Minibinder design against a Bacteroidota acyl carrier protein

The target is an acyl carrier protein from Bacteroidota, a member of a family of small proteins that carry growing acyl chains between enzymes. The site is a largely helical surface where nonpolar side chains lie alongside acidic ones. Every structure and outcome described here is a computational prediction, and none comes from an assay.

Target sequence: MERNELLNEFKTRLRPYVTDKEVLEDFDEQTHLTNDLHINSAHVIDVVLDVENAFDILIDDASFEKITTVGSCIDLIIEKTAEKLQ

Starting binder, a minibinder of 92 residues: SLARIKFNVMMQYLAVLRYSKDPELKARVRALFGEFEAVFDRLVAAVAGGEDEAAEEYLADAEEIIEDFAEIIEELEEELEAAGIPPPPLNN

A model of the two together, with the target as the first chain:
């Protein structure tokens, strides 16, 4: 619901896949999953699955290009949550 | 293009992990994706280095792995059909 709560929850979901935990100290919406957090392709898939389970949503293939920054991921979670309530 | 090839394989990998309830199929696809990533990294490096013969060899290797992915997708579809579940969309 609240964006700050989503950001904190998303950070928790990313933490297992981030090798250098110090990069999470500067975590914000502009943080890039691959460029800044160094999450590889296999772990991007793991993050998607964890997010789908945590938020009870489905992230379709067309949405995958939106998985770039923390902010774009939060936008996507909000969008897919709204879609399932229809 | 190389980006499209990787994207398609990633979507097949995701579909198996998302929809299969068979832990052995999931383990197989994780191992296969690991093989794919290793070959794909070699392919990208060979293309970037202008190593045409090496790139063709790595592309052939990647294509064999892609065929193995197609077989795993067929196994997923059979699993879901047996459970009475419609085939999942692999697109948006």

In the starting model, the binder's first helix lay across target Ile45, Leu49 and Phe64, reaching Ser41 at one end of the site and Glu52, Leu58, Ile59 and Asp61 toward the other. Its second helix met target Ser41, Ala42 and Asp46. Each mutant was made from the running best and compared with it, and all swaps are in the binder.

1. The mutant p.Phe7His/p.Glu77Arg outperformed the starting design in silico. In the first helix, Phe7 had only grazed target Asp61 and Phe64, whereas His7 rested against Phe64, and binder Met10 also gained contact with that ring. Position 77, in the third helix, had no lasting contact with the target as either residue. A smaller, more polar ring may fit this edge of the site better, but the swaps were not tested separately, so neither can take the credit. Both were carried forward.

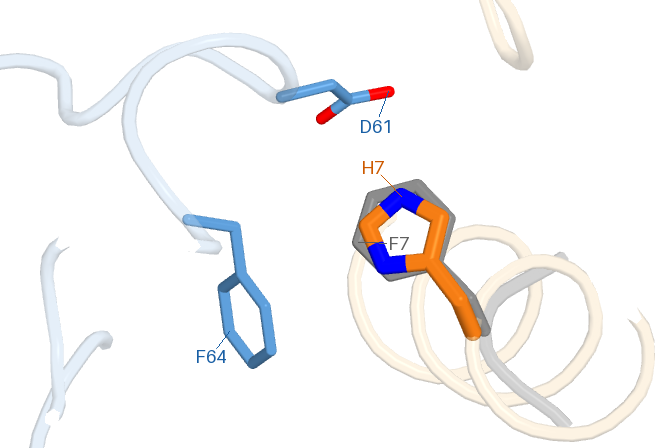
The p.Phe7His swap beside target Asp61 and Phe64, with the old side chain in gray, the new one in orange and target residues in blue. Throughout, dashed lines are the polar contacts of just the one model drawn; the text counts only contacts that most of the models share.

2. With p.Glu37Lys/p.Asn91Asp, the design underperformed the running best in silico by a wide margin, and no reliable bound arrangement emerged. Glu37, in the second helix, had brushed target Asn40, Ser41 and Ala42, while Asn91, in the tail, had made no persistent contact. One swap reversed a charge at the rim of the interface, and the other added a negative charge to the binder of an acidic target. Either could have been responsible, and both were dropped.

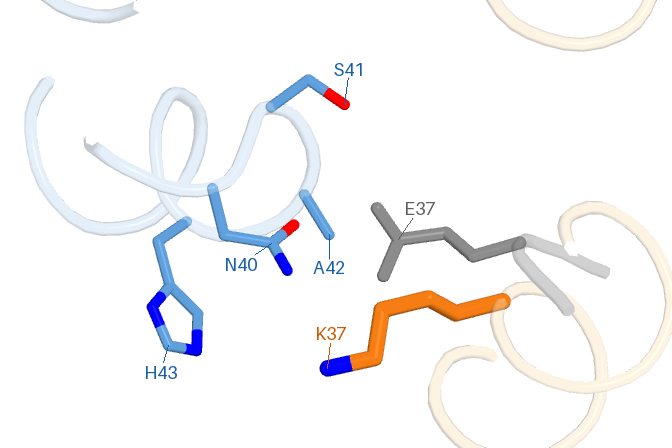
The p.Glu37Lys swap, shown with target Asn40, Ser41, Ala42 and His43.

3. The single swap p.Tyr13Leu greatly outperformed the running best in silico. Both the old and the new side chain leaned on target Ile45 from the first helix, so the gain did not come from a new partner. Leucine is smaller than tyrosine, lacks its hydroxyl and favors helices, and it probably fitted more comfortably against the aliphatic isoleucine. Leu13 joined the running best.

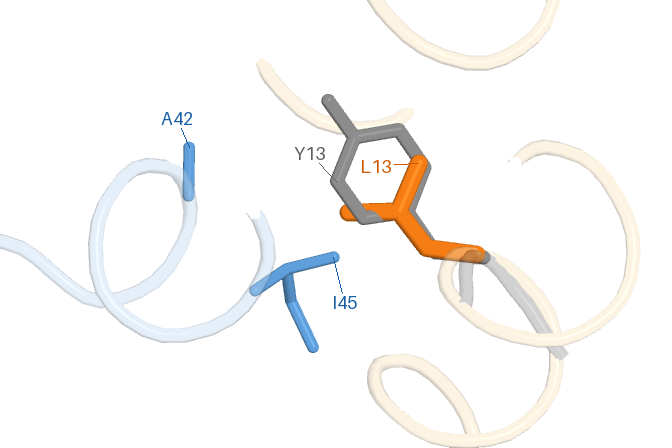
The p.Tyr13Leu swap next to target Ala42 and Ile45.

4. The p.Glu81Arg mutant performed about level with the running best in silico. Position 81, in the third helix, stayed clear of the target before and after. Adding positive charge might seem useful against an acidic protein, but at this distance from the interface it brought no evident benefit. Glu81 was retained.

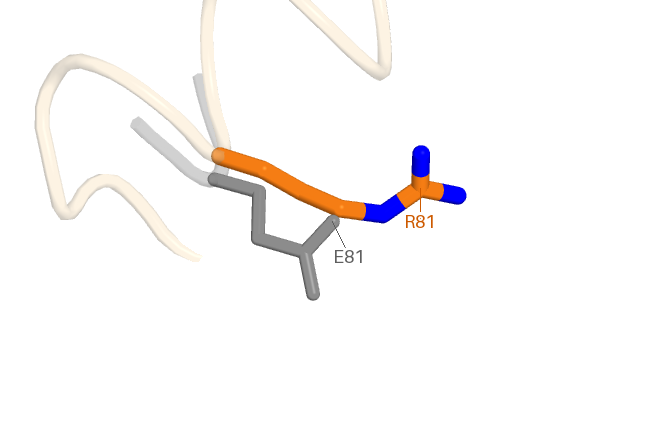
The p.Glu81Arg swap, with no target residue near enough to be drawn.

5. Introducing p.Ala3Pro made little difference in silico. Neither residue engaged the target consistently. Proline usually disrupts a helix, but it is often tolerated in the first turn, where its missing backbone amide hydrogen matters little, and that may be why it was harmless here. The running best kept Ala3.

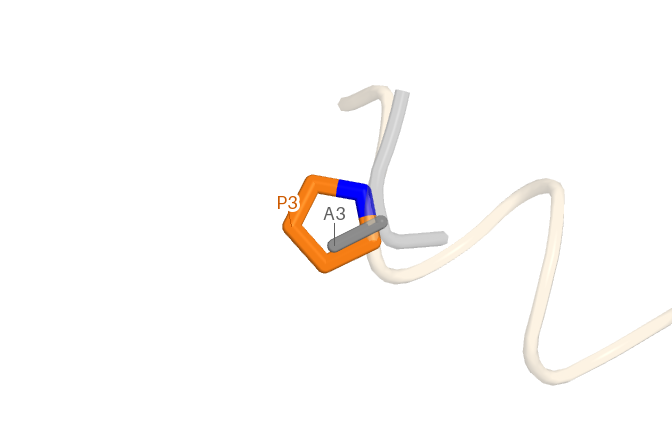
The p.Ala3Pro swap, which has no target residue within drawing range.

6. The mutant p.Leu17Tyr underperformed badly in silico. Leu17, in the first helix, had sat against target Leu49, and Tyr17 did the same, so a lost contact does not explain the result. The larger, stiffer ring and its polar tip plausibly suited this aliphatic surface less well, echoing the preference for leucine one turn away at position 13. Leu17 stayed.

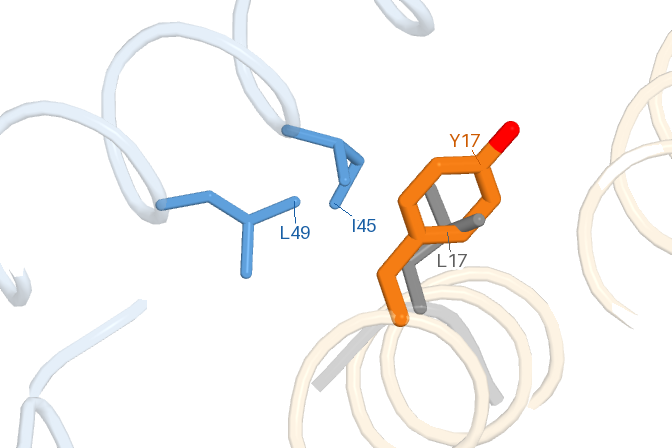
The p.Leu17Tyr swap, drawn with target Ile45 and Leu49.

7. A tail swap, p.Asn91Pro, outperformed the running best in silico. Asn91 had formed no stable contact, and Pro91 made only glancing contact with target Asp61. So light a touch hardly accounts for the improvement. Proline restricts the backbone, and it may have helped by stiffening an already proline-rich tail near the edge of the site. Pro91 was carried forward.

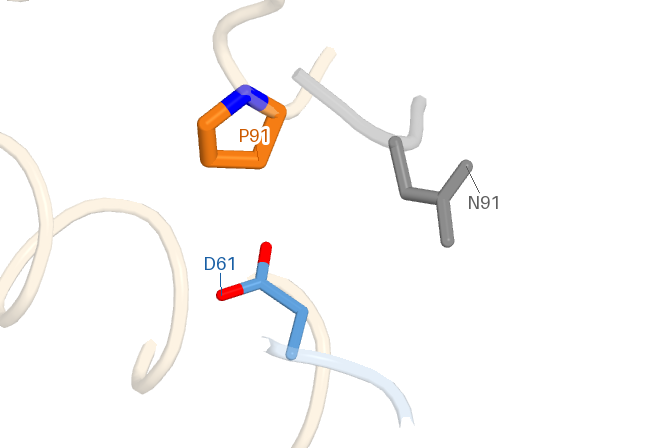
The p.Asn91Pro swap near target Asp61.

8. For p.Arg18Gly/p.Tyr19Leu, the outcome was severe underperformance in silico, and the binder could no longer be placed with confidence. Arg18, in the first helix, had lain along target Leu49 and Leu58, formed a salt bridge with Glu52 and donated a hydrogen bond to the backbone of Ile59. Tyr19 had merely skimmed Leu58. Glycine offers none of arginine's interactions and also weakens helices, which makes it the likelier cause, although this pair did not isolate it. Neither swap was kept.

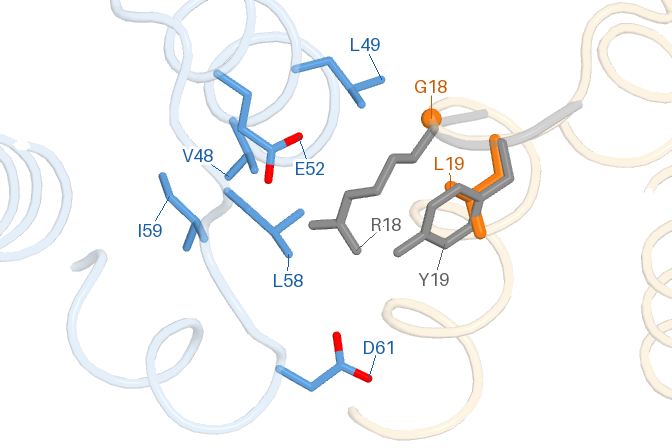
The p.Arg18Gly/p.Tyr19Leu mutant laid onto the earlier design's pose, with target Val48, Leu49, Glu52, Leu58, Ile59 and Asp61.

9. The combination p.Lys6Ile/p.Leu14Phe also underperformed heavily in silico. Lys6 had hydrogen-bonded to target Ser41, while Ile6 found no regular partner. In the middle of the interface, Phe14 touched the same target residues that Leu14 had by this stage: Ile45, Val48 and Leu49. Elsewhere, binder His7 lost contact with target Phe64, and binder Phe33 with target Ser41. A bulkier central residue may have displaced the binder enough to loosen both edges, but its effect cannot be separated from that of losing the lysine. Both swaps were discarded.

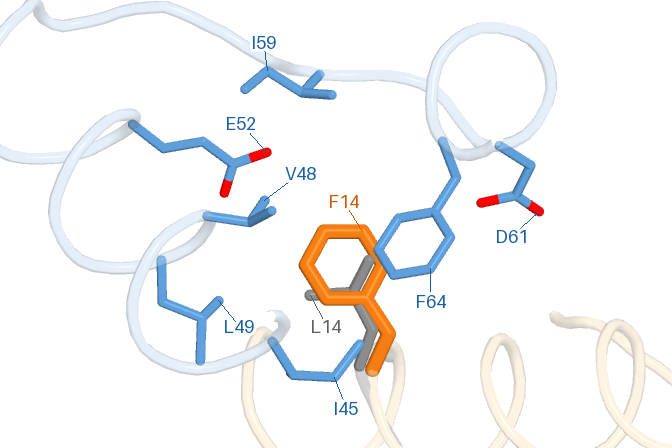
The p.Leu14Phe swap among target Ile45, Val48, Leu49, Glu52, Ile59, Asp61 and Phe64.

10. Shortening a side chain with p.Glu37Asp left performance in silico essentially unchanged. Glutamate and aspartate each made only marginal contact with target Ser41. The negative charge was preserved, and the exact reach of the side chain apparently mattered little at this rim position. Glu37 remained.

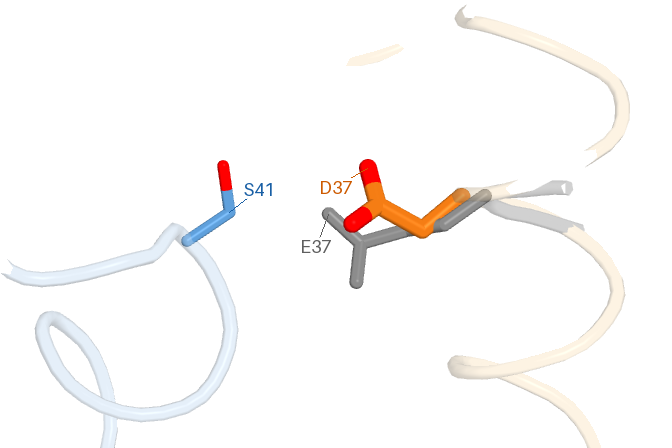
The p.Glu37Asp swap beside target Ser41.

11. The mutant p.Phe33Tyr roughly matched the running best in silico. Tyr33, in the second helix, kept the phenylalanine's contacts with target Ser41 and Ala42 and added a hydrogen bond to Ser41. Binder Glu37 also gained a hydrogen bond to that serine, while binder Lys6 lost its own. The serine thus seems to have exchanged polar partners without net benefit, a reminder that a new hydrogen bond need not improve a design. Phe33 was retained.

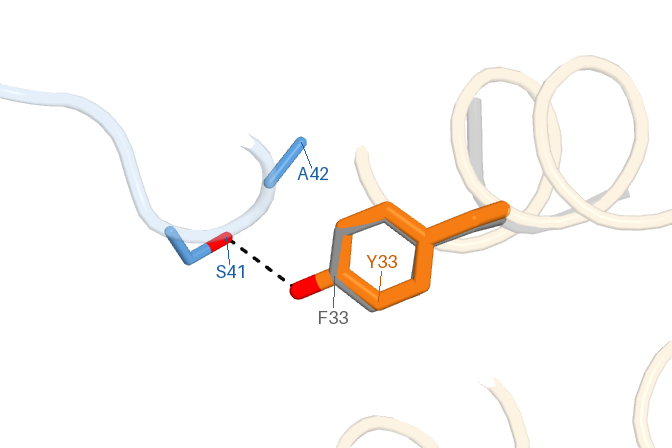
The p.Phe33Tyr swap, shown with target Ser41 and Ala42.

12. With p.Leu13Arg, the binder underperformed sharply in silico and had no dependable predicted placement. Leu13 had covered target Ile45. Although target Asp46 is next in the sequence and could in principle pair with arginine, a long, charged side chain was probably a poor cover for the isoleucine. Of the three residues seen at position 13, the compact, nonpolar one fared best, and it stayed.

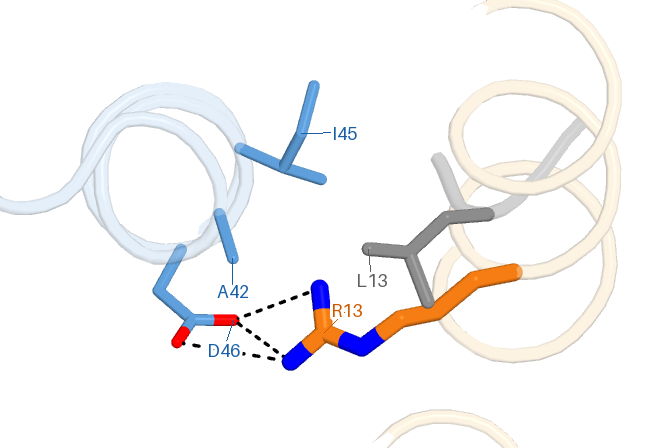
The p.Leu13Arg swap, drawn with target Ala42, Ile45 and Asp46.

13. On its own, p.Arg18Ile underperformed the running best drastically in silico, leaving the arrangement of the complex uncertain. Isoleucine is hydrophobic enough for target Leu49 and Leu58, but it is short and branched, and it can supply neither the salt bridge to Glu52 nor the hydrogen bond to the Ile59 backbone. This single swap suggests that the position needs arginine's reach and charged tip, in agreement with mutant 8. Arg18 was kept.

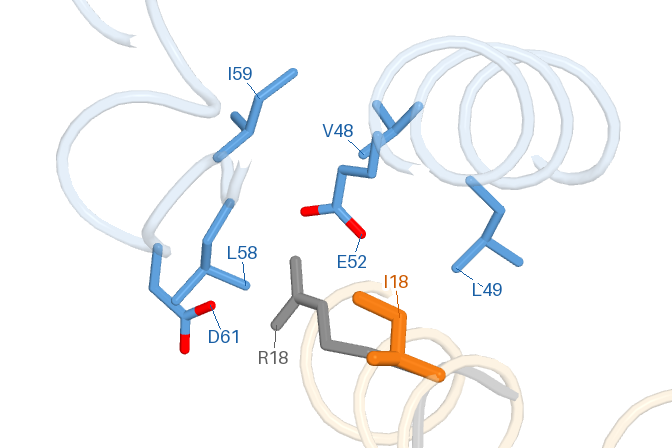
The p.Arg18Ile mutant laid onto the earlier design's pose, with target Val48, Leu49, Glu52, Leu58, Ile59 and Asp61.

14. Marked underperformance in silico followed p.Leu14Asp. Leu14 had nestled against target Ile45, Val48 and Leu49, whereas Asp14 touched Ile45 and Phe64. Binder His7 and Met10 both came away from target Phe64, and Leu17 from target Leu49, while Leu13 picked up target Ala42. Burying a carboxylate on a nonpolar patch is costly, and the scattered changes suggest that the whole helix shifted in response. The running best kept Leu14.

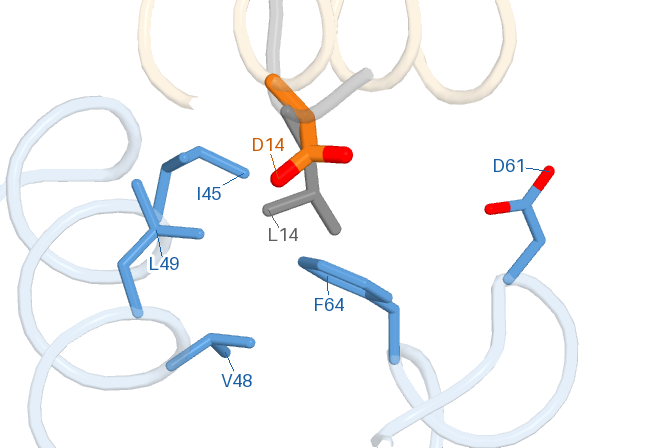
The p.Leu14Asp swap among target Ile45, Val48, Leu49, Asp61 and Phe64.

15. The pair p.Glu37Leu/p.Pro91Ala underperformed by a large margin in silico. Leu37 pressed more closely on target Ser41 than the glutamate had, while Ala91 lost the proline's faint contact with target Asp61. Leucine may be a poor neighbor for the polar serine, and removing the proline may have undone the gain of mutant 7. As in mutant 2, positions 37 and 91 changed together, so the loss cannot be assigned to either. Neither swap was adopted.

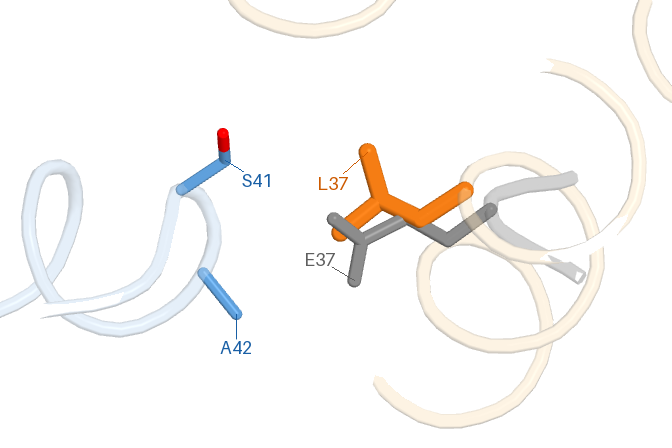
The p.Glu37Leu swap next to target Ser41 and Ala42.

16. The double mutant p.Leu17Phe/p.Arg18Tyr underperformed severely in silico, with no trustworthy model of the complex. It replaced Leu17, which had rested on target Leu49, and Arg18, which had engaged Leu49, Glu52, Leu58 and Ile59. An aromatic ring at position 17 and the loss of arginine at position 18 had each been damaging alone, so both swaps may have contributed. Both were rejected.

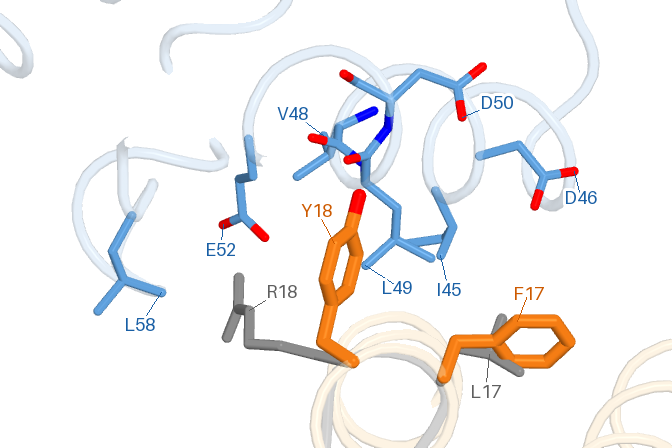
The p.Leu17Phe/p.Arg18Tyr mutant laid onto the earlier design's pose, with target Ile45, Asp46, Val48, Leu49, Asp50, Glu52 and Leu58.

17. The mutant p.Met11Ala underperformed the running best in silico. Ala11, in the first helix, still touched target Asp61 and Phe64 as Met11 had, and binder His7 gained contact with target Glu65. A methyl group covers much less surface than methionine's long, flexible side chain, so the same partners were probably held less snugly. Met11 was retained.

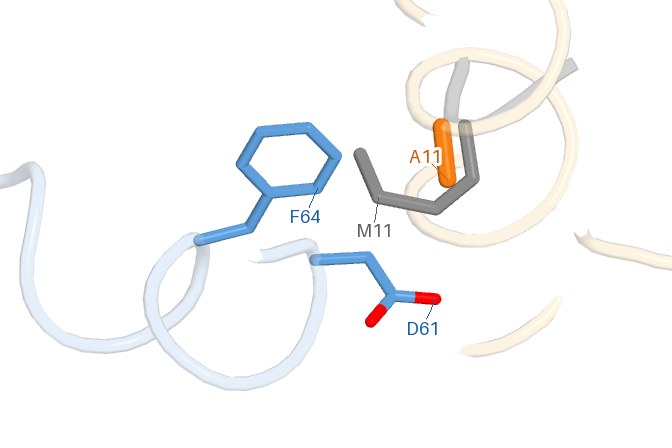
The p.Met11Ala swap beside target Asp61 and Phe64.

The best design overall was mutant 7, carrying p.Phe7His/p.Tyr13Leu/p.Glu77Arg/p.Asn91Pro. It far outperformed the starting design in silico, and its interface was predicted with confidence.

Final binder sequence: SLARIKHNVMMQLLAVLRYSKDPELKARVRALFGEFEAVFDRLVAAVAGGEDEAAEEYLADAEEIIEDFAEIIEELREELEAAGIPPPPLPN

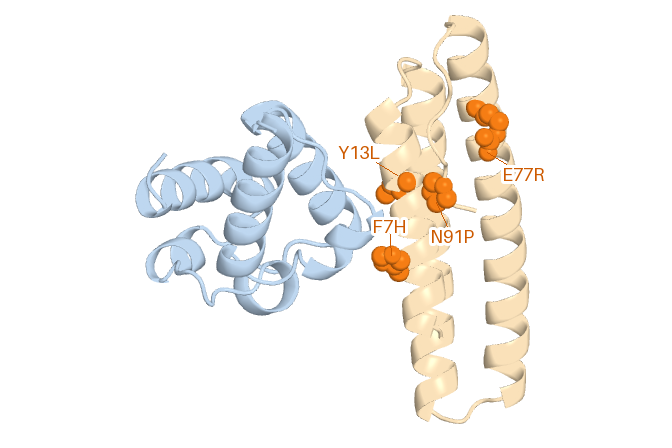
The whole final complex, with the target in pale blue, the binder in pale orange and the side chains that differ from the start as orange spheres.

For this target, the predictions favor a helix that lays medium-sized aliphatic side chains over target Ile45, Val48 and Leu49, with leucine at binder positions 13, 14 and 17. Beside them, they favor Arg18, which combines nonpolar contact with a salt bridge to target Glu52 and a hydrogen bond to the Ile59 backbone. Target Phe64 was covered by binder His7, Met10 and Met11, and methionine was preferred to alanine at position 11.

At the other edge, binder position 33 accepted phenylalanine or tyrosine against target Ser41 and Ala42, and position 37 accepted either acidic residue. Binder Lys6 hydrogen-bonded to target Ser41 and binder Arg30 paired with target Asp46, though neither was changed alone. Proline was favored over asparagine at tail position 91, while the swaps at positions 3 and 81, away from the interface, offered no gain. The predictions argue against charges at positions 13 and 14, aromatic rings at 13 and 17 and possibly 14, and giving up the arginine at 18.